User: The target is a response regulatory domain-containing protein from Caulobacter, with this sequence: MPERTSPETPDLSGRRVLVVEDDFYLAGDTSRALREAGAEVVGPVPRPGPALEVLAREDLDAAVVDINLGEGPSFALADALKRAGVPFLFVTGYDEALIPQRLSNVAMILKPADKAAILEGVADLWRVPAIK

The starting design is a 93-residue minibinder: SDEEKQLMLFMVGFLEDAVGTIEKDGTPLSFAEVRIIRSELERNYNEAVARMGDKAGRVKELMKIALDVLAKLNIDLDAAKAGLERMKELANQ

Backbone model:
């Protein structure tokens, strides 16, 4: 019987992706997954401050943003990414009920996120949206 | 090693963010904010030591400086910033 072979991993070649994640080894796993799919990883950085500095000086195609829910700071980064036209998704250990309404349509992946979920989520960010 | 250097620079990022917040807001960090930063540093440090074992010597040295920086953030920002520069120097050796 012939063996089925098909690519199942999105091709992210030519894309620059920022990773914002406060766990070094998880950030490393995420970065490796993205690089293996062809992306250039910017960062990883552990906090919004360094991420905003990257956003100010780098051309980014996407961001993968861990969210620490609480007052303010991770949502300021999300607002800045939105303003810059950089698509992004959240990776989080919390349910989406704590996300401000203005960000309620941002894609979200629960931790622990596997490689396939991250890669498909990032690839989905560039699918052509309907004009609204 | 490259992993060790990347980890040390990653740990610097927590304290760079803290210094930047104090400078932007013109006010000290709250007690809760300091505890969160310490917890984040400790979690990453403990996992690194568990994975690297005897090879984590420079990370251990960095962590000592990092805790000193954290203790000074709200008390003596110039001293904290000097400690942060020492952390960057160590990471780049």
């Amino acid at each position: 019987m012939p063996e089925r072979t098909s690519p199942e991993t999105p091709d992210l070649s030519g894309r620059r992706v920022l990773v914002v994640e406060d766990d070094f080894y998880l950030a490393g796993d995420t970065s490796r997954a993205l690089r293996e799919a062809g992306a250039e990883v910017v960062g990883p950085v552990p906090r919004p401050g360094p991420a905003l500095e990257v956003l100010a000086r780098e051309d980014l195609d996407a961001a993968v943003v861990d969210i620490n829910l609480g007052e303010g700071p991770s949502f300021a980064l999300a607002d800045a990414l939105k303003r810059a036209g950089v698509p992004f998704l959240f990776v989080t250990g919390y349910d989406e009920a704590l996300i401000p309404q203005r960000l309620s349509n941002v894609a979200m992946i629960l931790k622990p996120a596997d490689k396939a979920a991250i890669l498909e989520g990032v690839a989905d960010l560039w699918r052509v949206p309907a004009i609204k | 090693s490259d992993e060790e250097k990347q980890l040390m620079l990653f740990m610097v990022g927590f304290l760079e963010d803290a210094v930047g917040t104090i400078e932007k807001d013109g006010t000290p960090l709250s007690f809760a904010e300091v505890r969160i930063i310490r917890s984040e540093l400790e979690r990453n440090y403990n996992e690194a030591v568990a994975r690297m074992g005897d090879k984590a010597g420079r990370v251990k040295e960095l962590m000592k400086i990092a805790l000193d920086v954290l203790a000074k953030l709200n008390i003596d920002l110039d001293a904290a910033k000097a400690g942060l520069e020492r952390m960057k120097e160590l990471a780049n050796q």

Where does it sit?

Advisor: Its first two helices cover the target's acidic loop at Asp22 and Asp23, the neighboring helical residues Phe24 and Tyr25, and the stretch from Pro44 to Pro50, which includes Arg47. All structures and outcomes here come from prediction, and none is a laboratory measurement.

User: What does A48R do?

Advisor: The binder's Ala48, in helix 2, rests against the target's Tyr25. The mutant underperforms the start by a wide margin in silico. No reliable binding mode emerges, perhaps because arginine is too bulky for the space beside that ring.

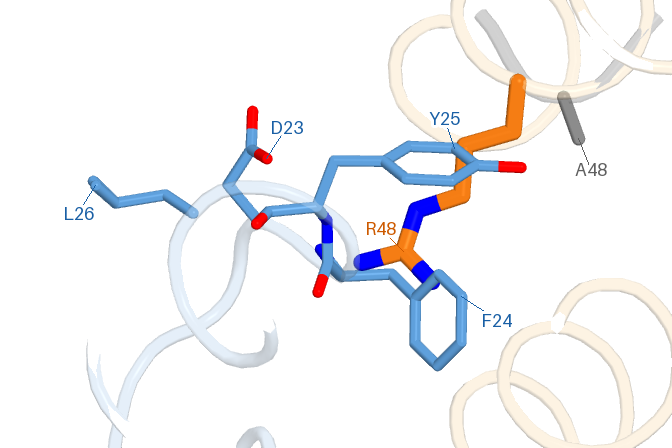
A48R overlaid on the earlier pose near Phe24 and Tyr25, with the old side chain gray, the new one orange and target residues blue. In every panel, a dashed line is a polar contact in that particular model; the text follows the consensus of the predictions, so the two can differ.

User: How about F10L, G13K and E47V together?

Advisor: In binder helix 1, Phe10 nestles among the target's Asp22, Asp23, Phe24, Ala27, Pro44 and Pro46, while Gly13 grazes Pro46, Arg47 and Pro50. The binder's Glu47, in helix 2, lies against Tyr25. The combination is predicted to weaken binding greatly, and its placement is uncertain. Leucine may underfill Phe10's site, or lysine may crowd and repel the target's Arg47, but the effects cannot be separated.

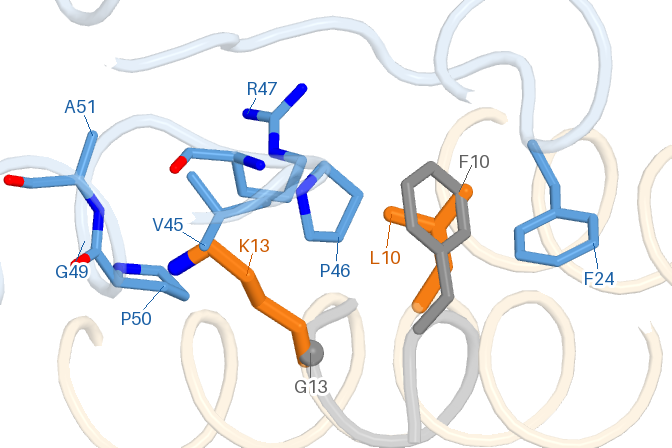
F10L and G13K overlaid on the earlier pose, near the target's Phe24, Pro46, Arg47 and Pro50.

User: And F10Y?

Advisor: This adds a hydroxyl to the binder ring lying between the target's Phe24 and Pro46. It is expected to hurt. Tyr10 hydrogen-bonds to the backbone of the target's Glu21 and Val45 but loses contact with Asp22, Asp23 and Ala27, while the binder's Ile36 reaches Glu71. Accommodating the hydroxyl probably pulls the ring from a better seat.

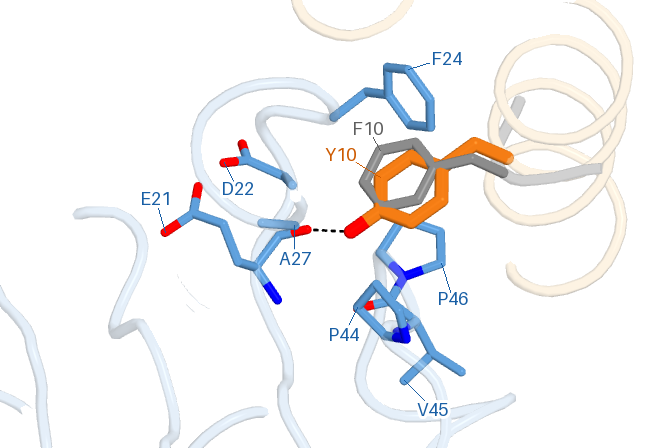
F10Y among the target's Glu21, Phe24, Pro44, Val45 and Pro46.

User: What happens with E47Q, M52L and E85A?

Advisor: The binder's Glu47 touches the target's Tyr25, Met52 in the same helix only brushes it, and Glu85 in helix 4 has no lasting target contact. This mutant underperforms in silico. Gln47 keeps Tyr25 and hydrogen-bonds to the target's Asp23, but neither Leu52 nor Ala85 engages the target, and the binder's Ala48 loses Tyr25. Looser packing around that ring may be the cost.

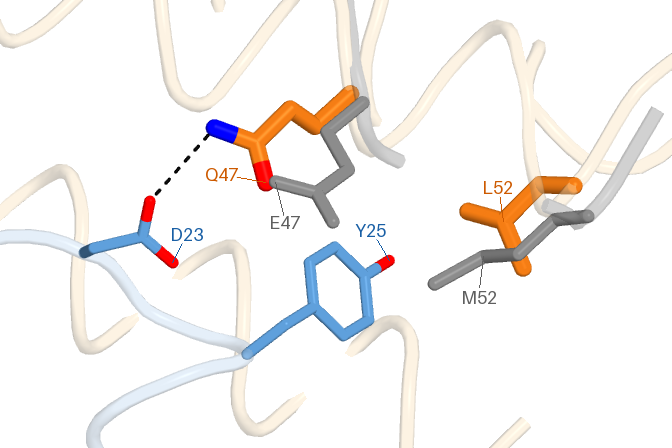
E47Q and M52L beside the target's Asp23 and Tyr25.

User: What of F10L with R43P and N44Q?

Advisor: Besides Phe10's broad contact, this alters binder helix 2, where Arg43 forms salt bridges with the target's Asp22 and Asp23, and Asn44 hydrogen-bonds to the backbone of Asp22 and Phe24. Binding is predicted to weaken sharply, with no dependable pose. Proline removes the positive charge and may distort the helix, though the other mutations could also contribute.

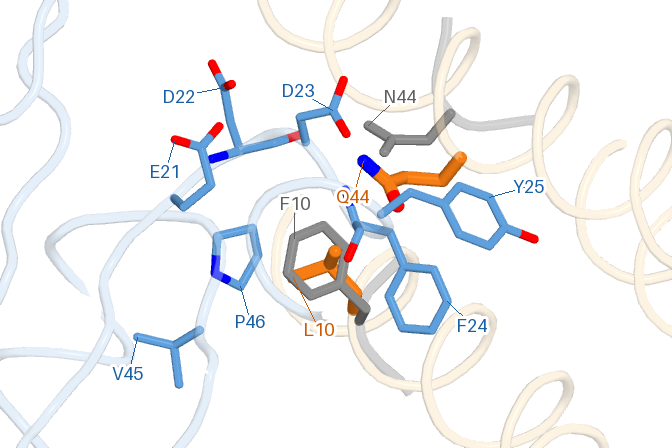
F10L and N44Q overlaid on the earlier pose, near the target's Asp22, Phe24 and Pro46.

User: How does F14M fare?

Advisor: Phe14, in binder helix 1, lies against the target's Asp22, Pro46 and Arg47. The mutation is expected to hurt. Methionine keeps those partners, although the binder's Glu3 loses Phe24. A flat, rigid ring probably fits against proline and arginine better than a flexible chain does.

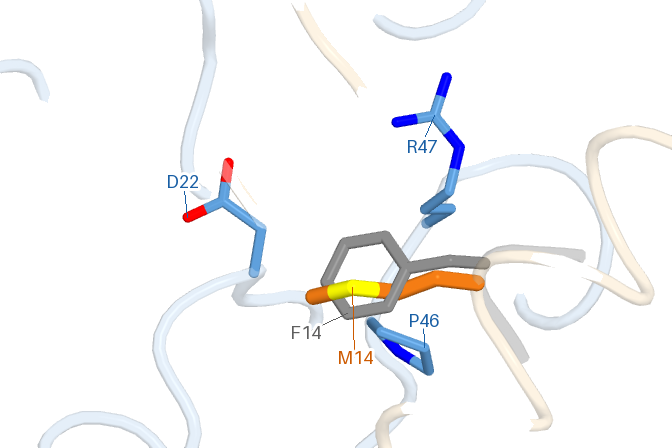
F14M against the target's Asp22, Pro46 and Arg47.

User: And Q6D?

Advisor: Gln6, early in binder helix 1, touches the target's Phe24. The mutant outperforms the start in silico and becomes the best design so far. Asp6 still touches Phe24, and the binder's Arg43 now nestles against Asp23. The shorter side chain may let the helices settle closer, but the contacts offer no clear explanation.

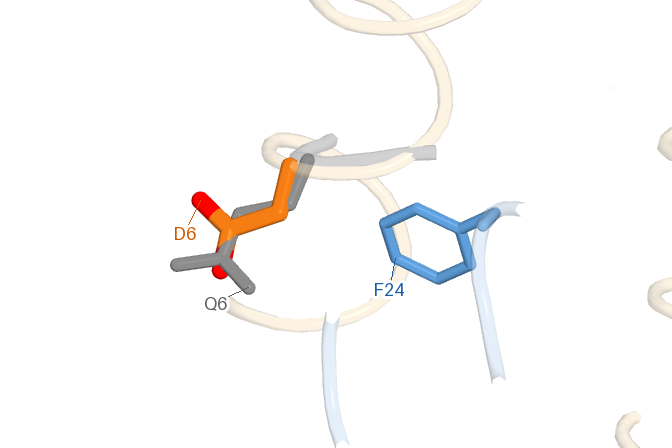
Q6D beside the target's Phe24.

User: What if L7M, E40Q and E47Q are added to that?

Advisor: The binder's Leu7, in helix 1, meets the target's Phe24. In helix 2, Glu40 sits near the like-charged Asp22, and Glu47 touches Tyr25. Predicted binding is essentially unchanged, so these mutations are not kept. Met7 and Gln47 retain their aromatic partners. Gln40 rests against the target's Asp22 and hydrogen-bonds to it, to Arg47 and to the Leu69 backbone. However, the binder's Arg43 loses its close fit with Asp23 and a hydrogen bond to the Asp22 backbone, so gains and losses may cancel.

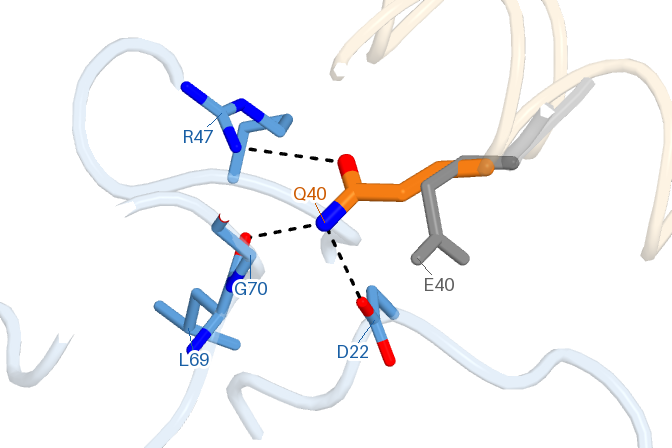
E40Q among the target's Asp22, Arg47, Leu69 and Gly70.

User: What does I36T do?

Advisor: Ile36, in binder helix 2, has no persistent target contact. The mutant underperforms the best design so far in silico. Threonine does reach the target's Gly70 and Glu71, so the contacts leave the result unexplained. Its lower helix propensity could play a part.

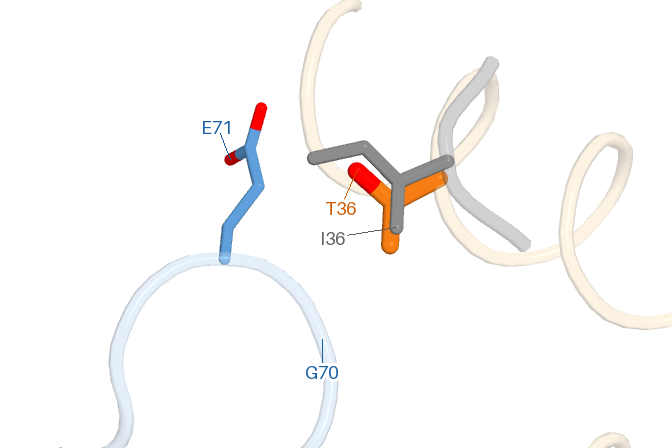
I36T near the target's Gly70 and Glu71.

User: How about E3K, L7M and R43K?

Advisor: The binder's Glu3, in helix 1, touches the target's Phe24 and hydrogen-bonds to Tyr25. Leu7 also meets Phe24, and Arg43 grips Asp22 and Asp23. The set is expected to hurt badly, and the binder finds no convincing position. Lysine may span the two aspartates less well than arginine's forked tip, though the charge reversal at position 3 is also a suspect.

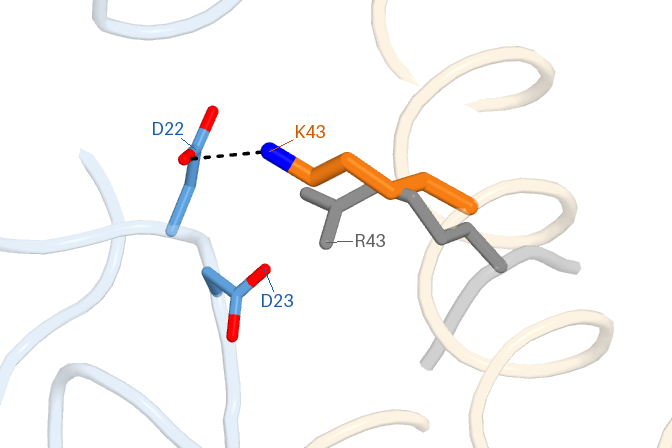
R43K beside the target's Asp22 and Asp23.

User: And E47Q alone?

Advisor: The binder's Glu47 lies against the target's Tyr25. The mutant performs about the same in silico and is not carried forward. Gln47 keeps Tyr25 and hydrogen-bonds to the target's Asp23, while the binder's Arg43 fits less closely against that aspartate. This looks like an even trade, and it suggests that M52L or E85A lay behind the earlier triple mutant's decline.

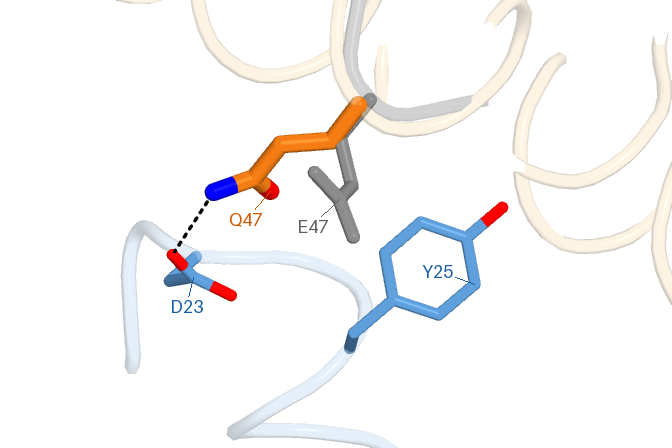
E47Q beside the target's Asp23 and Tyr25.

User: What happens with L7V?

Advisor: The binder's Leu7 leans on the target's Phe24. Valine is predicted to weaken binding substantially. It still touches the ring, but being shorter and branched next to the backbone, it probably fits less snugly and suits the helix less well.

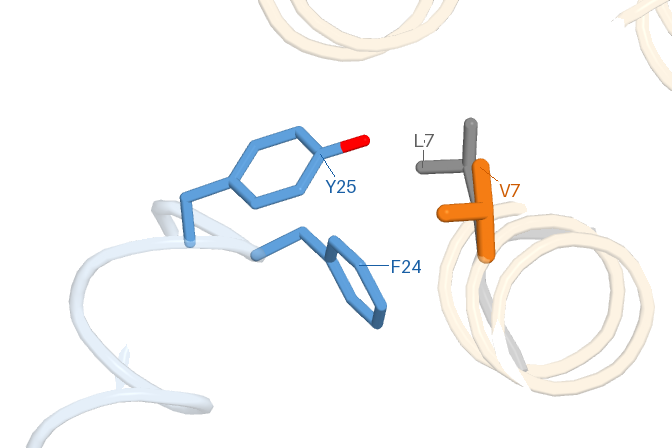
L7V near the target's Phe24 and Tyr25.

User: And L7A?

Advisor: This trims the same binder leucine, next to the target's Phe24, to a methyl group. The mutant underperforms heavily in silico and has no trustworthy pose. Alanine favors helices, so the likely problem is lost hydrophobic contact.

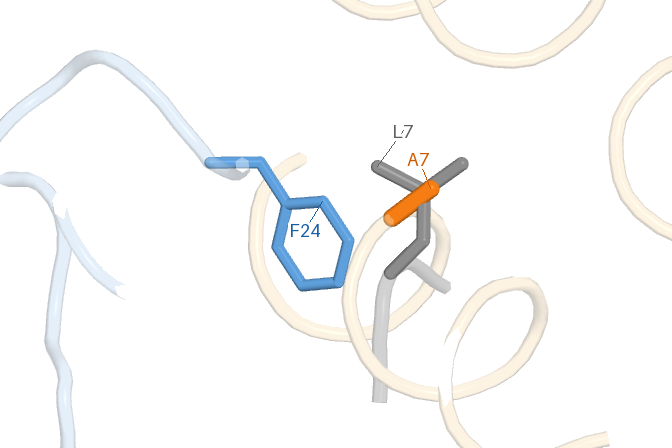
L7A overlaid on the earlier pose, beside the target's Phe24.

User: What about F14H, E40N and E47L?

Advisor: The binder's Phe14 covers the target's Asp22, Pro46 and Arg47, Glu40 is near Asp22, and Glu47 meets Tyr25. A large weakening of binding is predicted. His14 keeps those neighbors and hydrogen-bonds to the Asp22 backbone, Asn40 hydrogen-bonds to Asp22, and Leu47 stays on Tyr25. The binder's Asn44 gains packing with Phe24, while Arg43 loses its backbone hydrogen bond. The new polar contacts may not repay the loss of phenylalanine's hydrophobic face, but no mutation is isolated here.

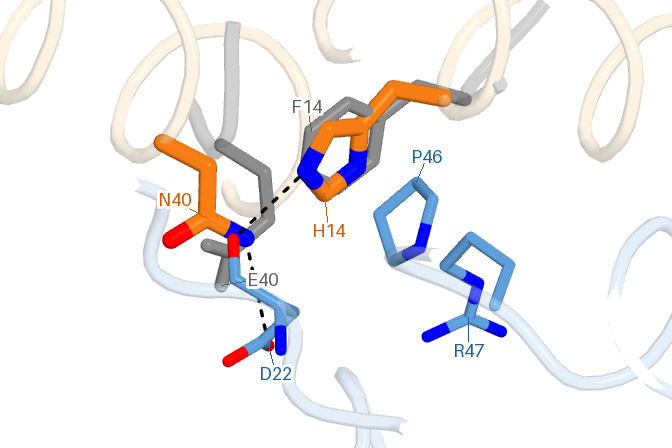
F14H and E40N near the target's Asp22, Pro46 and Arg47.

User: How do L7M, E33R and E40Q fare?

Advisor: The binder's Leu7 meets the target's Phe24, Glu33 in helix 2 has no regular target partner, and Glu40 sits near the negative Asp22. Together the mutations are expected to help, and all join Q6D in the best design so far. Met7 keeps Phe24, and Gln40 again links the target's Asp22, Arg47 and Leu69 backbone. The binder's Ile36 gains Gly70, while Arg43 loosens but keeps its salt bridges.

Replacing repulsion with hydrogen bonds plausibly contributes, yet L7M and E40Q gave no gain alongside E47Q. That hints at a role for Arg33, although its contacts don't explain one, since it sits near the target's like-charged Arg47.

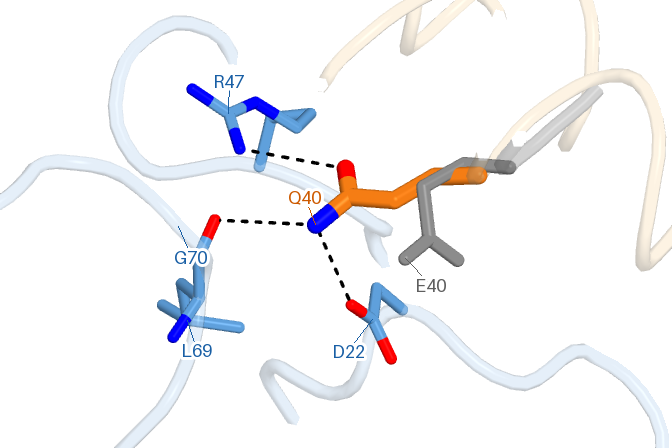
E40Q with the target's Asp22, Arg47, Leu69 and Gly70.

User: What do F14V, D17E and R51W do to that design?

Advisor: The binder's Phe14 covers the target's Asp22, Pro46 and Arg47. Asp17, a helical turn along, forms a salt bridge with Arg47, touches Pro50 and hydrogen-bonds to the Gly49 backbone. Arg51, in binder helix 2, lies along Tyr25. The mutant falls far short in silico, with no well-defined placement. Valine may leave a gap over Pro46, though either of the other mutations could share the blame.

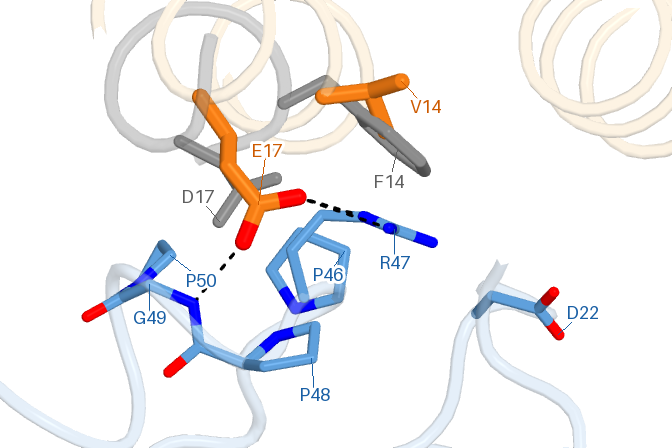
D17E and F14V overlaid on the earlier pose, near the target's Pro46, Arg47, Gly49 and Pro50.

User: And Q40E, R43A and R51F?

Advisor: The binder's Gln40 bonds to the target's Asp22, Arg47 and Leu69, Arg43 pairs with Asp22 and Asp23, and Arg51 flanks Tyr25. These mutations are expected to hurt severely, and no credible binding mode appears. Adding an acid while removing two arginines probably makes this face too negative for the target's acidic loop.

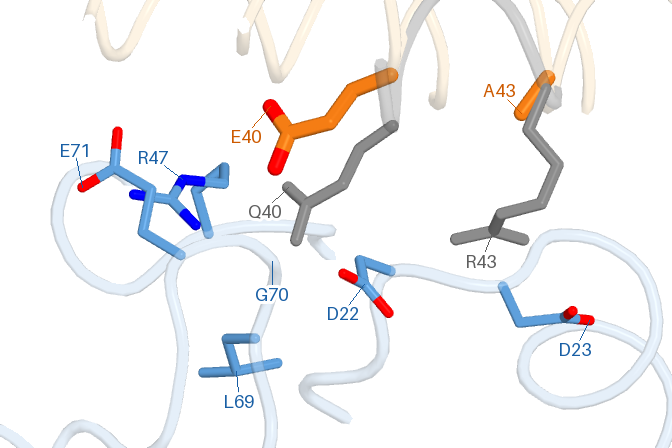
Q40E and R43A overlaid on the earlier pose, near the target's Asp22, Asp23, Arg47 and Leu69.

User: What about M7I?

Advisor: The binder's Met7 rests on the target's Phe24. Isoleucine is predicted to weaken binding greatly, even though it still touches the ring. It is the size of leucine but branches next to the backbone like valine, which suggests that shape matters here as well as bulk.

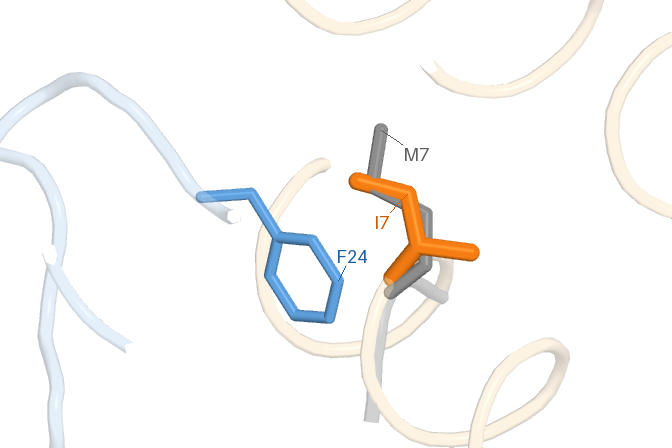
M7I beside the target's Phe24.

User: How about E3K, D17E and I37V?

Advisor: The binder's Glu3 hydrogen-bonds to the target's Tyr25, Asp17 engages Arg47, Gly49 and Pro50, and Ile37 in helix 2 skims Arg47. The mutant underperforms by a long way in silico. Lys3 touches Phe24 but lacks the Tyr25 bond, Glu17 keeps the aspartate's interactions, and Val37 loses touch with the target. The binder's Gln40 gives up its Arg47 bond and its packing with Asp22, while Ile36 reaches Glu71. The longer acid may disturb the network around the target's Arg47, though the lost Tyr25 bond could matter too.

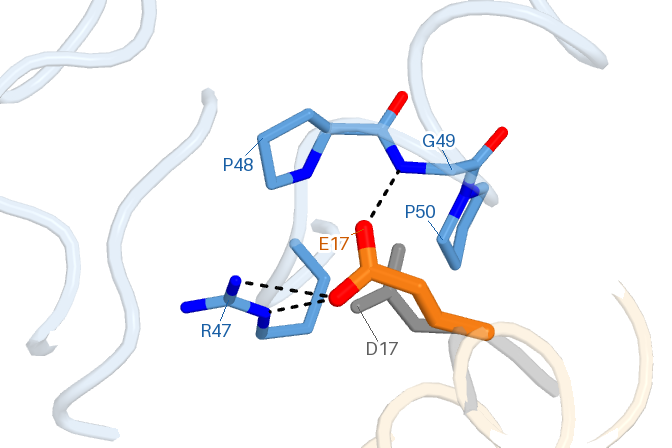
D17E beside the target's Arg47, Gly49 and Pro50.

User: Which design is best overall?

Advisor: The one carrying Q6D, L7M, E33R and E40Q. It far outperforms the start in silico, and its interface is predicted with confidence. Its sequence is: SDEEKDMMLFMVGFLEDAVGTIEKDGTPLSFARVRIIRSQLERNYNEAVARMGDKAGRVKELMKIALDVLAKLNIDLDAAKAGLERMKELANQ

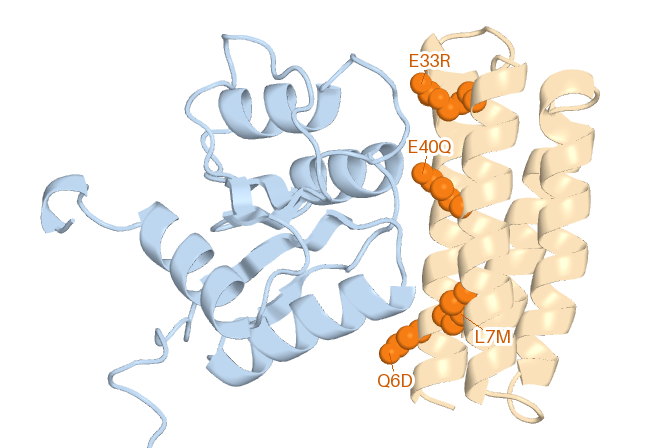
The whole final complex, with the target pale blue, the binder pale orange and the side chains that differ from the start as orange spheres.

User: What does this target want from a binder?

Advisor: The predictions favor a hydrophobic core on binder helix 1: Phe10 between the target's Phe24 and Pro46, Phe14 against Pro46 and Arg47, and leucine or methionine at position 7 against Phe24. Beside these, Asp6 does better than glutamine.

Around that core, the favored design has Asp17 pairing with the target's Arg47, Arg43 bridging Asp22 and Asp23, Asn44 bonding to the target backbone, and a neutral Gln40 between Asp22 and Arg47. Glu3 and Arg51 attend to the target's Tyr25. These residues, like Arg33, were changed only in combinations, so their individual worth is less certain. Binder position 47 accepts glutamate or glutamine.

The predictions argue against alanine or β-branched residues at binder position 7, tyrosine at 10, methionine at 14, threonine at 36 and arginine in place of the small Ala48. Every mutant that replaces Arg43 also fares much worse in silico. Extra hydrogen bonds alone do not ensure stronger predicted binding, particularly when they come with a change to one of the two phenylalanines.